# Design review: a helical minibinder for the AbiEi antitoxin

The starting design was a 64-residue, two-helix minibinder lying along a long helix of its target, the AbiEi antitoxin of a Streptomycetaceae type IV toxin-antitoxin system. All structures here were predicted, and every binding outcome was inferred from them rather than measured.

Target sequence: MAGLQAQHDETTARASELRDRIQDLTAALAETEARLADLATTAKVIAELAPAGGEDPDPPETNTVYQAIVNAFNQHSDQVFRARELHELLGMPTDEASVNITRSRLGRLTRQGFLTQPGRGRYQKRT

Starting binder: NKALKELREFLRDFLRNSRNYIRKIKKSKGKERKKIIKDFRKFLRYFKADFKYIKKQVKKALSQ

A model of the two together, with the target as the first chain:
Amino acid sequence: MAGLQAQHDETTARASELRDRIQDLTAALAETEARLADLATTAKVIAELAPAGGEDPDPPETNTVYQAIVNAFNQHSDQVFRARELHELLGMPTDEASVNITRSRLGRLTRQGFLTQPGRGRYQKRT
Amino acid sequence: NKALKELREFLRDFLRNSRNYIRKIKKSKGKERKKIIKDFRKFLRYFKADFKYIKKQVKKALSQ
Repeated sequence: MAGLQAQHDETTARASELRDRIQDLTAALAETEARLADLATTAKVIAELAPAGGEDPDPPETNTVYQAIVNAFNQHSDQVFRARELHELLGMPTDEASVNITRSRLGRLTRQGFLTQPGRGRYQKRT
Repeated sequence: NKALKELREFLRDFLRNSRNYIRKIKKSKGKERKKIIKDFRKFLRYFKADFKYIKKQVKKALSQ
């Protein structure tokens, strides 16, 4: 009898903890979506002041780009890369926007433990 | 907590880059300003695609 009640109590505590985590993540997602929408509106208004050229191509699939980055570091596991150098290696566009996106992605891979950052803006595969 | 940290850092990266673009736009004129605006629009489109990917990964984690 005591063992079954303790197991039930422990399961209830885990469910409550998961519910709190879900609420926190849901709030963070909603905040990020709102900030993205606000800045997209601002960029749209500003862009109406510049004559439009042709439309830029759709962004490549995020998963595909992460795979290409991971493969490049696996193939060059002792090399240090800057984001622009990685783009030159992979034949990707070297404009400021494209490179800035990769800097964000490299930061994420570093936080996930795949890369290290031996210097500012320099990344290497973690051994 | 790792997923929450990832979302917070993603938001920080987004806001930092966006503030830098807006500052550069304010300081520029003519052809240079138009180029920076075009770069900013591209950045926003690509960052939204990355956010969709991260959101999908977080939702997968929550359903398990």

Binder Leu7, Leu11, Phe14, Phe51 and Val58 covered a largely nonpolar stripe running from target Leu25 to Leu39. Binder Phe43 and Tyr46 leaned on target Ile101, in another helix. Salt bridges tied binder Glu6 to target Arg108 and Arg111, binder Lys42 to target Asp95, and binder Asp50 to target Arg105.

Each mutant was compared with the parent sequence, meaning the best design at that point.

## 1. Positions 13 and 41

The mutant with isoleucine in place of Asp13 and methionine in place of Arg41 lost predicted affinity. Asp13 had hydrogen-bonded to target Ser104, which an isoleucine side chain cannot do, and Arg41 had rested on target Ala47. The mutant could not be placed reliably, so the cause remained uncertain.

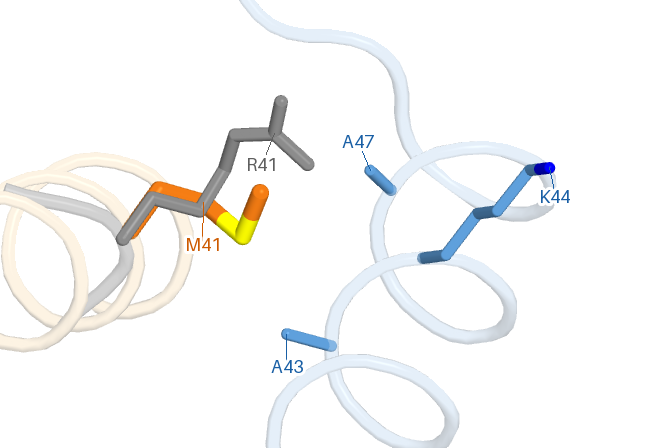
Methionine (orange) in place of binder Arg41 (gray), with target Ala43, Lys44 and Ala47 (blue). Each close-up shows one of several predicted models, with close polar atoms joined by dashes; the discussion ignores those that don't recur across predictions.

## 2. Positions 6 and 42

Leucine in place of Glu6, with arginine in place of Lys42, was expected to weaken binding. No dependable pose emerged. Leucine could not replace the salt bridges to target Arg108 and Arg111, a plausible cost. Arginine kept the positive charge but may have fitted differently against target Asp95 and Ser98.

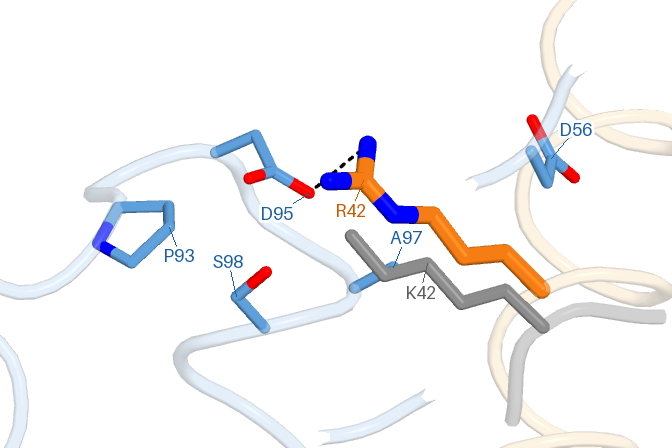
Arginine in place of binder Lys42, with target Asp95, Ala97 and Ser98.

## 3. Positions 34 and 46

With leucine in place of Lys34 and valine in place of Tyr46, modelled binding fell far short of the parent sequence. Lys34 had touched target Ala50, while Tyr46 had spanned target Pro59, Pro60 and Ile101. Valine may have been too short for that gap, though the pose was too uncertain to tell.

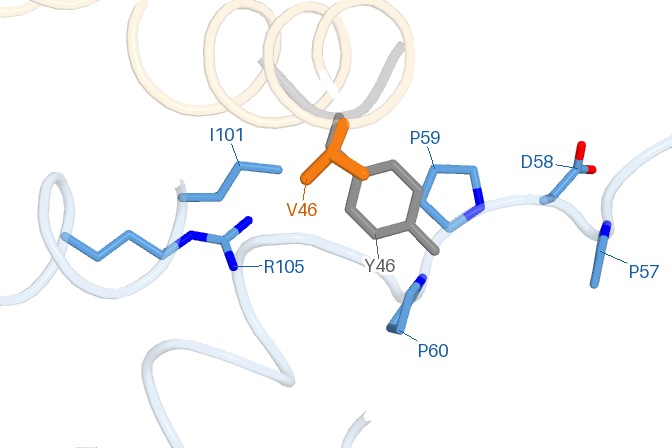
Valine in place of binder Tyr46, with target Pro59, Pro60 and Ile101.

## 4. Positions 6 and 43

Glutamine in place of both Glu6 and Phe43 moved computed binding sharply downward. One swap removed the charge facing target Arg108 and Arg111, and the other removed the ring against target Asn100 and Ile101. Either could have mattered, and no trustworthy pose was found.

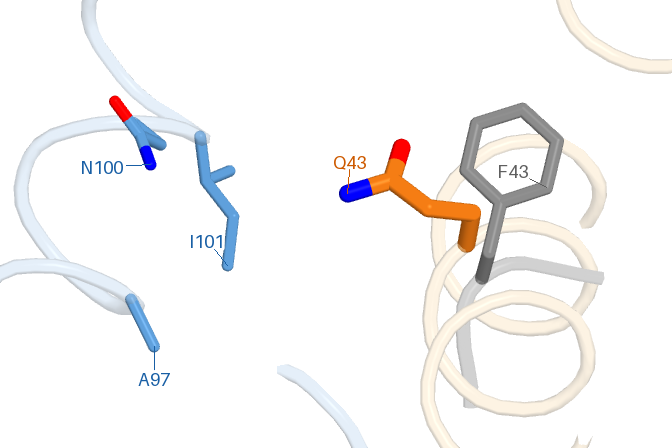
Glutamine in place of binder Phe43, with target Ala97, Asn100 and Ile101.

## 5. Positions 6 and 43

For the mutant with aspartate in place of Glu6 and tyrosine in place of Phe43, predicted affinity improved greatly. Asp6 kept the salt bridges to target Arg108 and Arg111 and also lay against Arg108. Tyr43 retained target Asn100 and Ile101 and added Ala97, while binder Phe10 traded target Thr32 for Ser104 and Arg108.

Preserving the charge and the ring while adjusting their shapes probably refined the fit, though neither swap was tested alone. This mutant became the parent sequence.

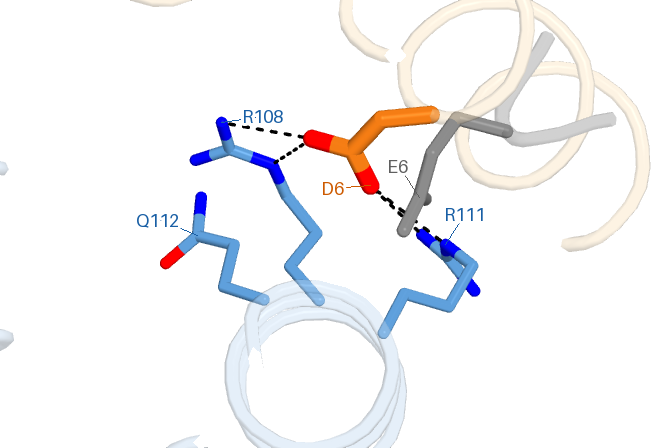
Aspartate in place of binder Glu6, with target Arg108, Arg111 and Gln112.

## 6. Positions 17 and 46

The mutant with aspartate in place of Asn17 and asparagine in place of Tyr46 lost a great deal of predicted affinity. Residue 17 loosened its contact with target Asn100. Asn46 still reached target Ile101 but gave up Pro59 and Pro60, suggesting that a small polar group suited this nonpolar patch poorly.

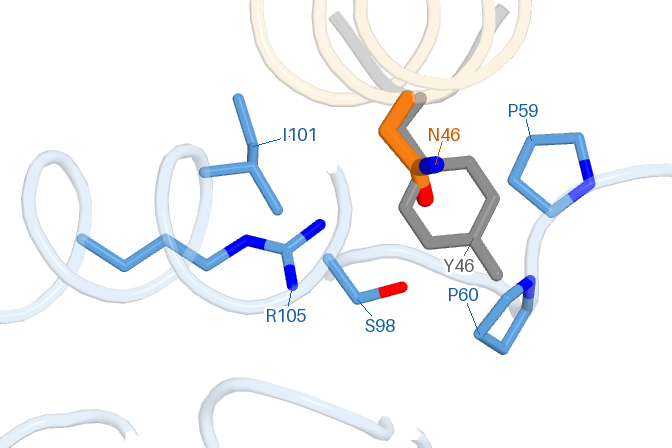
Asparagine in place of binder Tyr46, with target Pro59, Pro60 and Ile101.

## 7. Positions 41 and 54

Valine in place of Arg41, with tryptophan in place of Ile54, was expected to weaken binding. Val41 only grazed target Ala47, where arginine had rested. Despite its size, Trp54 found no lasting partner, whereas isoleucine had lain against target Arg108. Binder Asp6 also lost its salt bridge to that arginine, which may have contributed.

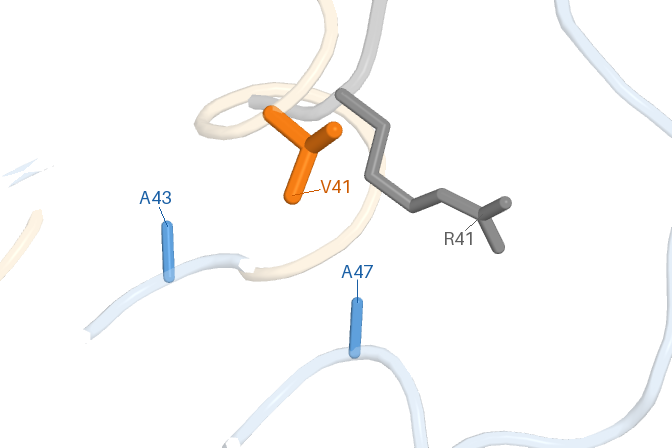
Valine in place of binder Arg41, with target Ala43 and Ala47.

## 8. Positions 15 and 39

With tryptophan in place of Leu15 and tyrosine in place of Asp39, modelled binding underperformed the parent sequence. Trp15 met target Arg35 and Leu39, just as leucine had. Tyr39 removed a like-charge pairing with target Asp95 but forfeited a hydrogen bond to the backbone of target Ala97, perhaps a poor exchange.

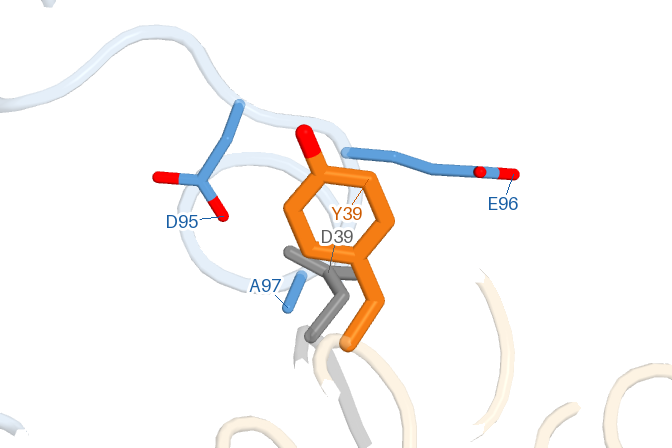
Tyrosine in place of binder Asp39, with target Asp95, Glu96 and Ala97.

## 9. Positions 9 and 22

Glutamine in place of Glu9 and leucine in place of Ile22 moved computed binding neither clearly up nor down. Residue 9 lay against target Arg111 with or without its charge, and residue 22 still only skimmed the surface around target Leu39 and Thr42. The swaps were not kept.

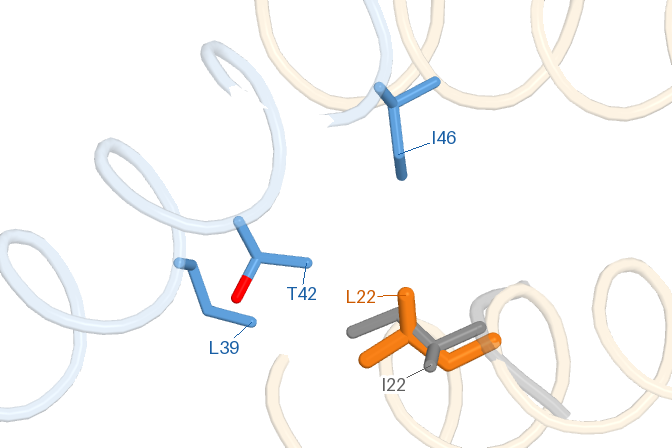
Leucine in place of binder Ile22, with target Leu39, Thr42 and Ile46.

## 10. Positions 17 and 22

For the mutant with alanine in place of Asn17 and methionine in place of Ile22, predicted affinity declined. Met22 reached target Ile46, but Ala17 let go of target Asn100. As in mutant 6, a poorer result accompanied a loosened Asn100 contact, hinting that the binder's asparagine was useful.

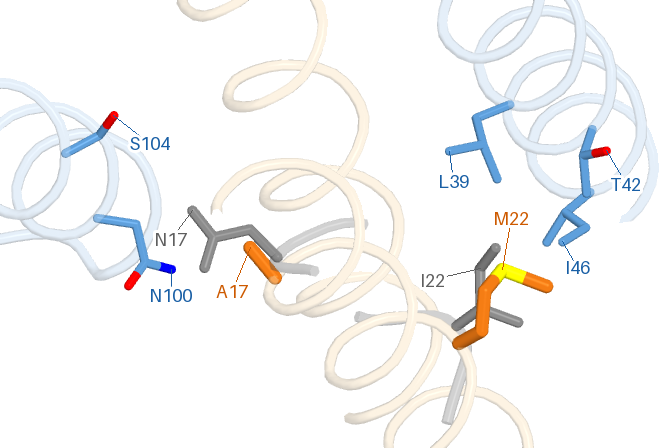
Methionine in place of binder Ile22 and alanine in place of Asn17, with target Leu39, Ile46 and Asn100.

## 11. Positions 11 and 13

The mutant with tryptophan in place of Leu11 and threonine in place of Asp13 roughly kept its predicted affinity. Trp11 retained target Thr32 and added Arg35, while residue 13 still only brushed target Ser104. The extra bulk brought no evident net benefit, and the parent sequence stood.

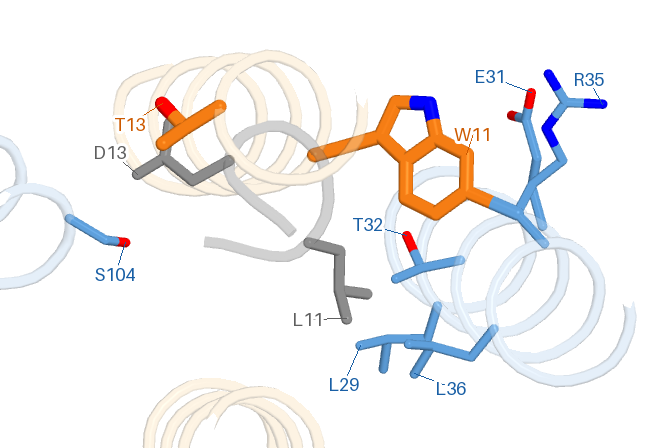
Tryptophan in place of binder Leu11 and threonine in place of Asp13, with target Thr32, Arg35 and Ser104.

## 12. Positions 2 and 6

Serine in place of Lys2, with lysine in place of Asp6, was expected to weaken binding severely. Lys2 had hardly engaged the target, whereas Asp6 had paired with target Arg108 and Arg111. Repulsion from the reversed charge was the likelier cause, although there was no reliable pose to inspect.

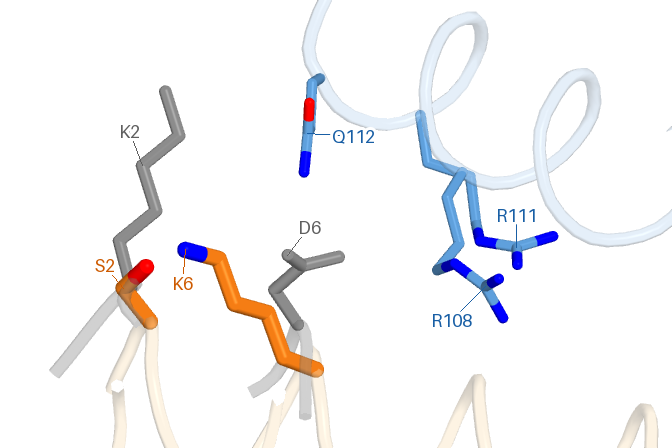
Lysine in place of binder Asp6 and serine in place of Lys2, with target Arg108, Arg111 and Gln112.

## 13. Positions 53 and 57

With leucine in place of Tyr53 and glutamate in place of Gln57, modelled binding outperformed the parent sequence. Glu57 turned a hydrogen bond with target Arg108 into a salt bridge. Leu53 stayed on target Tyr66 but left Thr62 and Asn63. Another acid beside the arginine plausibly helped, though the leucine may have too. Both swaps were carried forward.

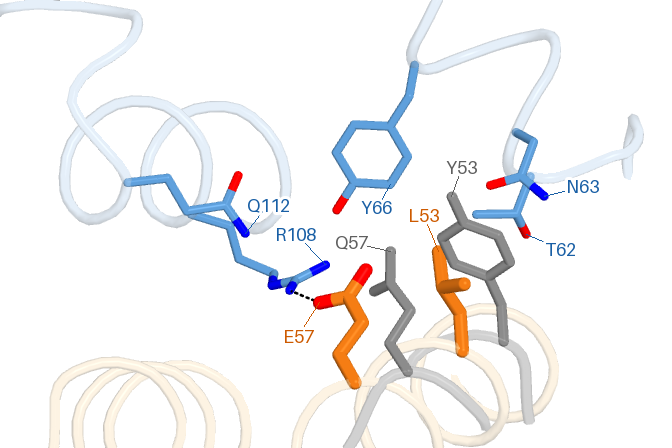
Leucine in place of binder Tyr53 and glutamate in place of Gln57, with target Thr62, Asn63, Tyr66 and Arg108.

## 14. Positions 13 and 47

Glutamate in place of Asp13 and alanine in place of Phe47 moved computed binding steeply downward. Glu13 gained a hydrogen bond to target Ser104 and a salt bridge to target Arg111, but Ala47 lost the ring's contact with target Leu36. Removing a large hydrophobic group may have left a cavity that the new polar contacts could not offset.

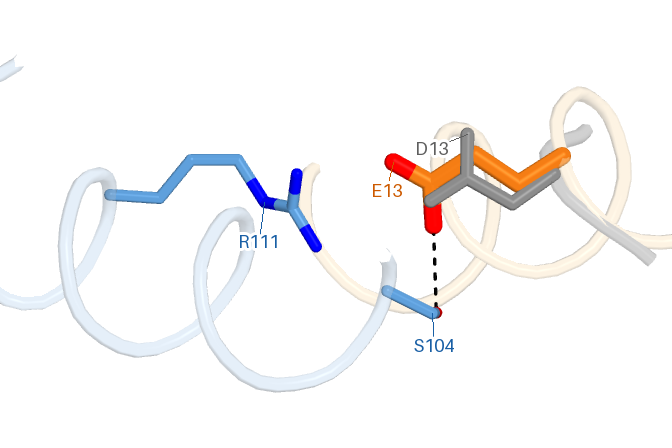
Glutamate in place of binder Asp13, with target Ser104 and Arg111.

## 15. Positions 46 and 49

For the mutant with leucine in place of Tyr46 and serine in place of Ala49, predicted affinity improved. Leu46 held target Pro59 and Ile101, exchanging Pro60 and Ser98 for Ala97. The binder shifted: Ser49 hydrogen-bonded to target Thr62, and binder Asp50 moved its hydrogen bond from that threonine to target Tyr66.

Leucine may have offered nonpolar reach that valine and asparagine lacked, but its effect could not be separated from the serine's. Both entered the parent sequence.

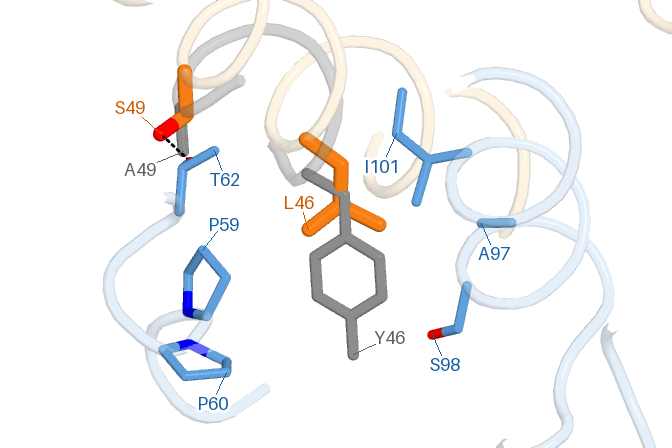
Leucine in place of binder Tyr46 and serine in place of Ala49, with target Pro59, Thr62, Ala97 and Ile101.

## 16. Positions 4 and 6

The mutant with aspartate in place of Leu4 and glutamine in place of Asp6 lost much of its predicted affinity. Asp4 left target Arg21 and set a charge against nonpolar target Leu25. Gln6 offered a hydrogen bond to target Arg111 where there had been salt bridges. Both changes were plausible liabilities.

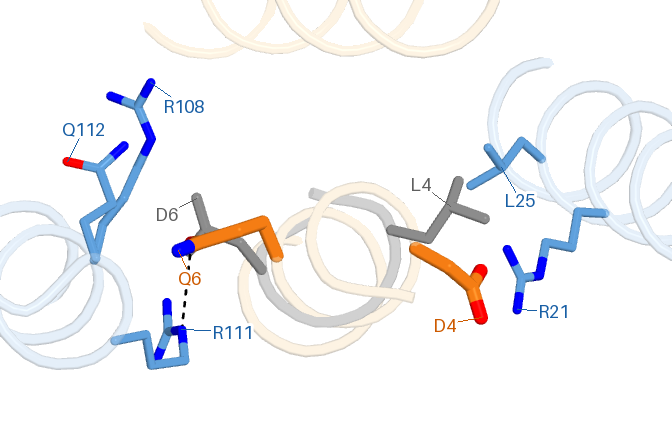
Glutamine in place of binder Asp6 and aspartate in place of Leu4, with target Arg21, Leu25, Arg108 and Arg111.

## The resulting design

Mutant 15 was the best overall and was predicted to bind far better than the starting design. It carried the new residues Asp6, Tyr43, Leu46, Ser49, Leu53 and Glu57.

Final binder: NKALKDLREFLRDFLRNSRNYIRKIKKSKGKERKKIIKDFRKYLRLFKSDFKLIKKEVKKALSQ

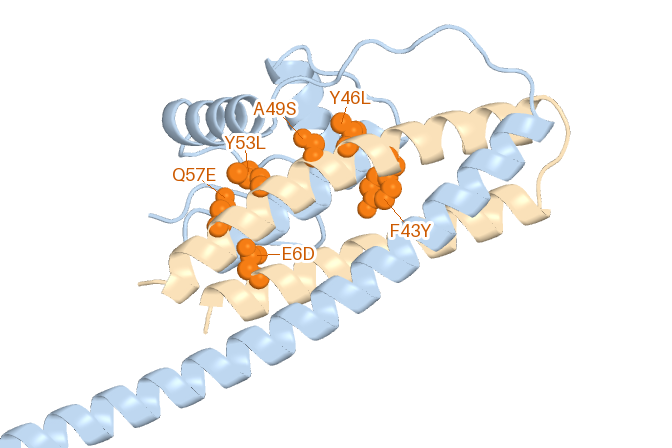
The final complex, with the target in pale blue, the binder in pale orange and side chains that differ from the start as orange spheres.

## What the predictions favored

Because swaps came in pairs, preferences at single positions remained inferences. The most consistent was for acids facing target Arg108 and Arg111: binder Asp6 met both, and binder Glu57 joined it at Arg108. Every mutant with a neutral or positive residue at position 6 fared worse.

Around target Ile101, the predictions favored an aromatic ring at binder position 43 and a hydrophobic side chain with enough reach at 46, alongside a small hydroxyl group at 49 for target Thr62. Nonpolar binder residues, including Leu4, Phe14 and Phe51, covered the target's long helix. Binder positions 9 and 11 appeared more tolerant.

The predictions argued against valine or asparagine at binder position 46, against shrinking Phe47 or charging position 4, and more tentatively against replacing Asn17, Asp39 or Arg41. Bulk alone did not appear to help, since no mutant carrying a new tryptophan improved on its parent sequence.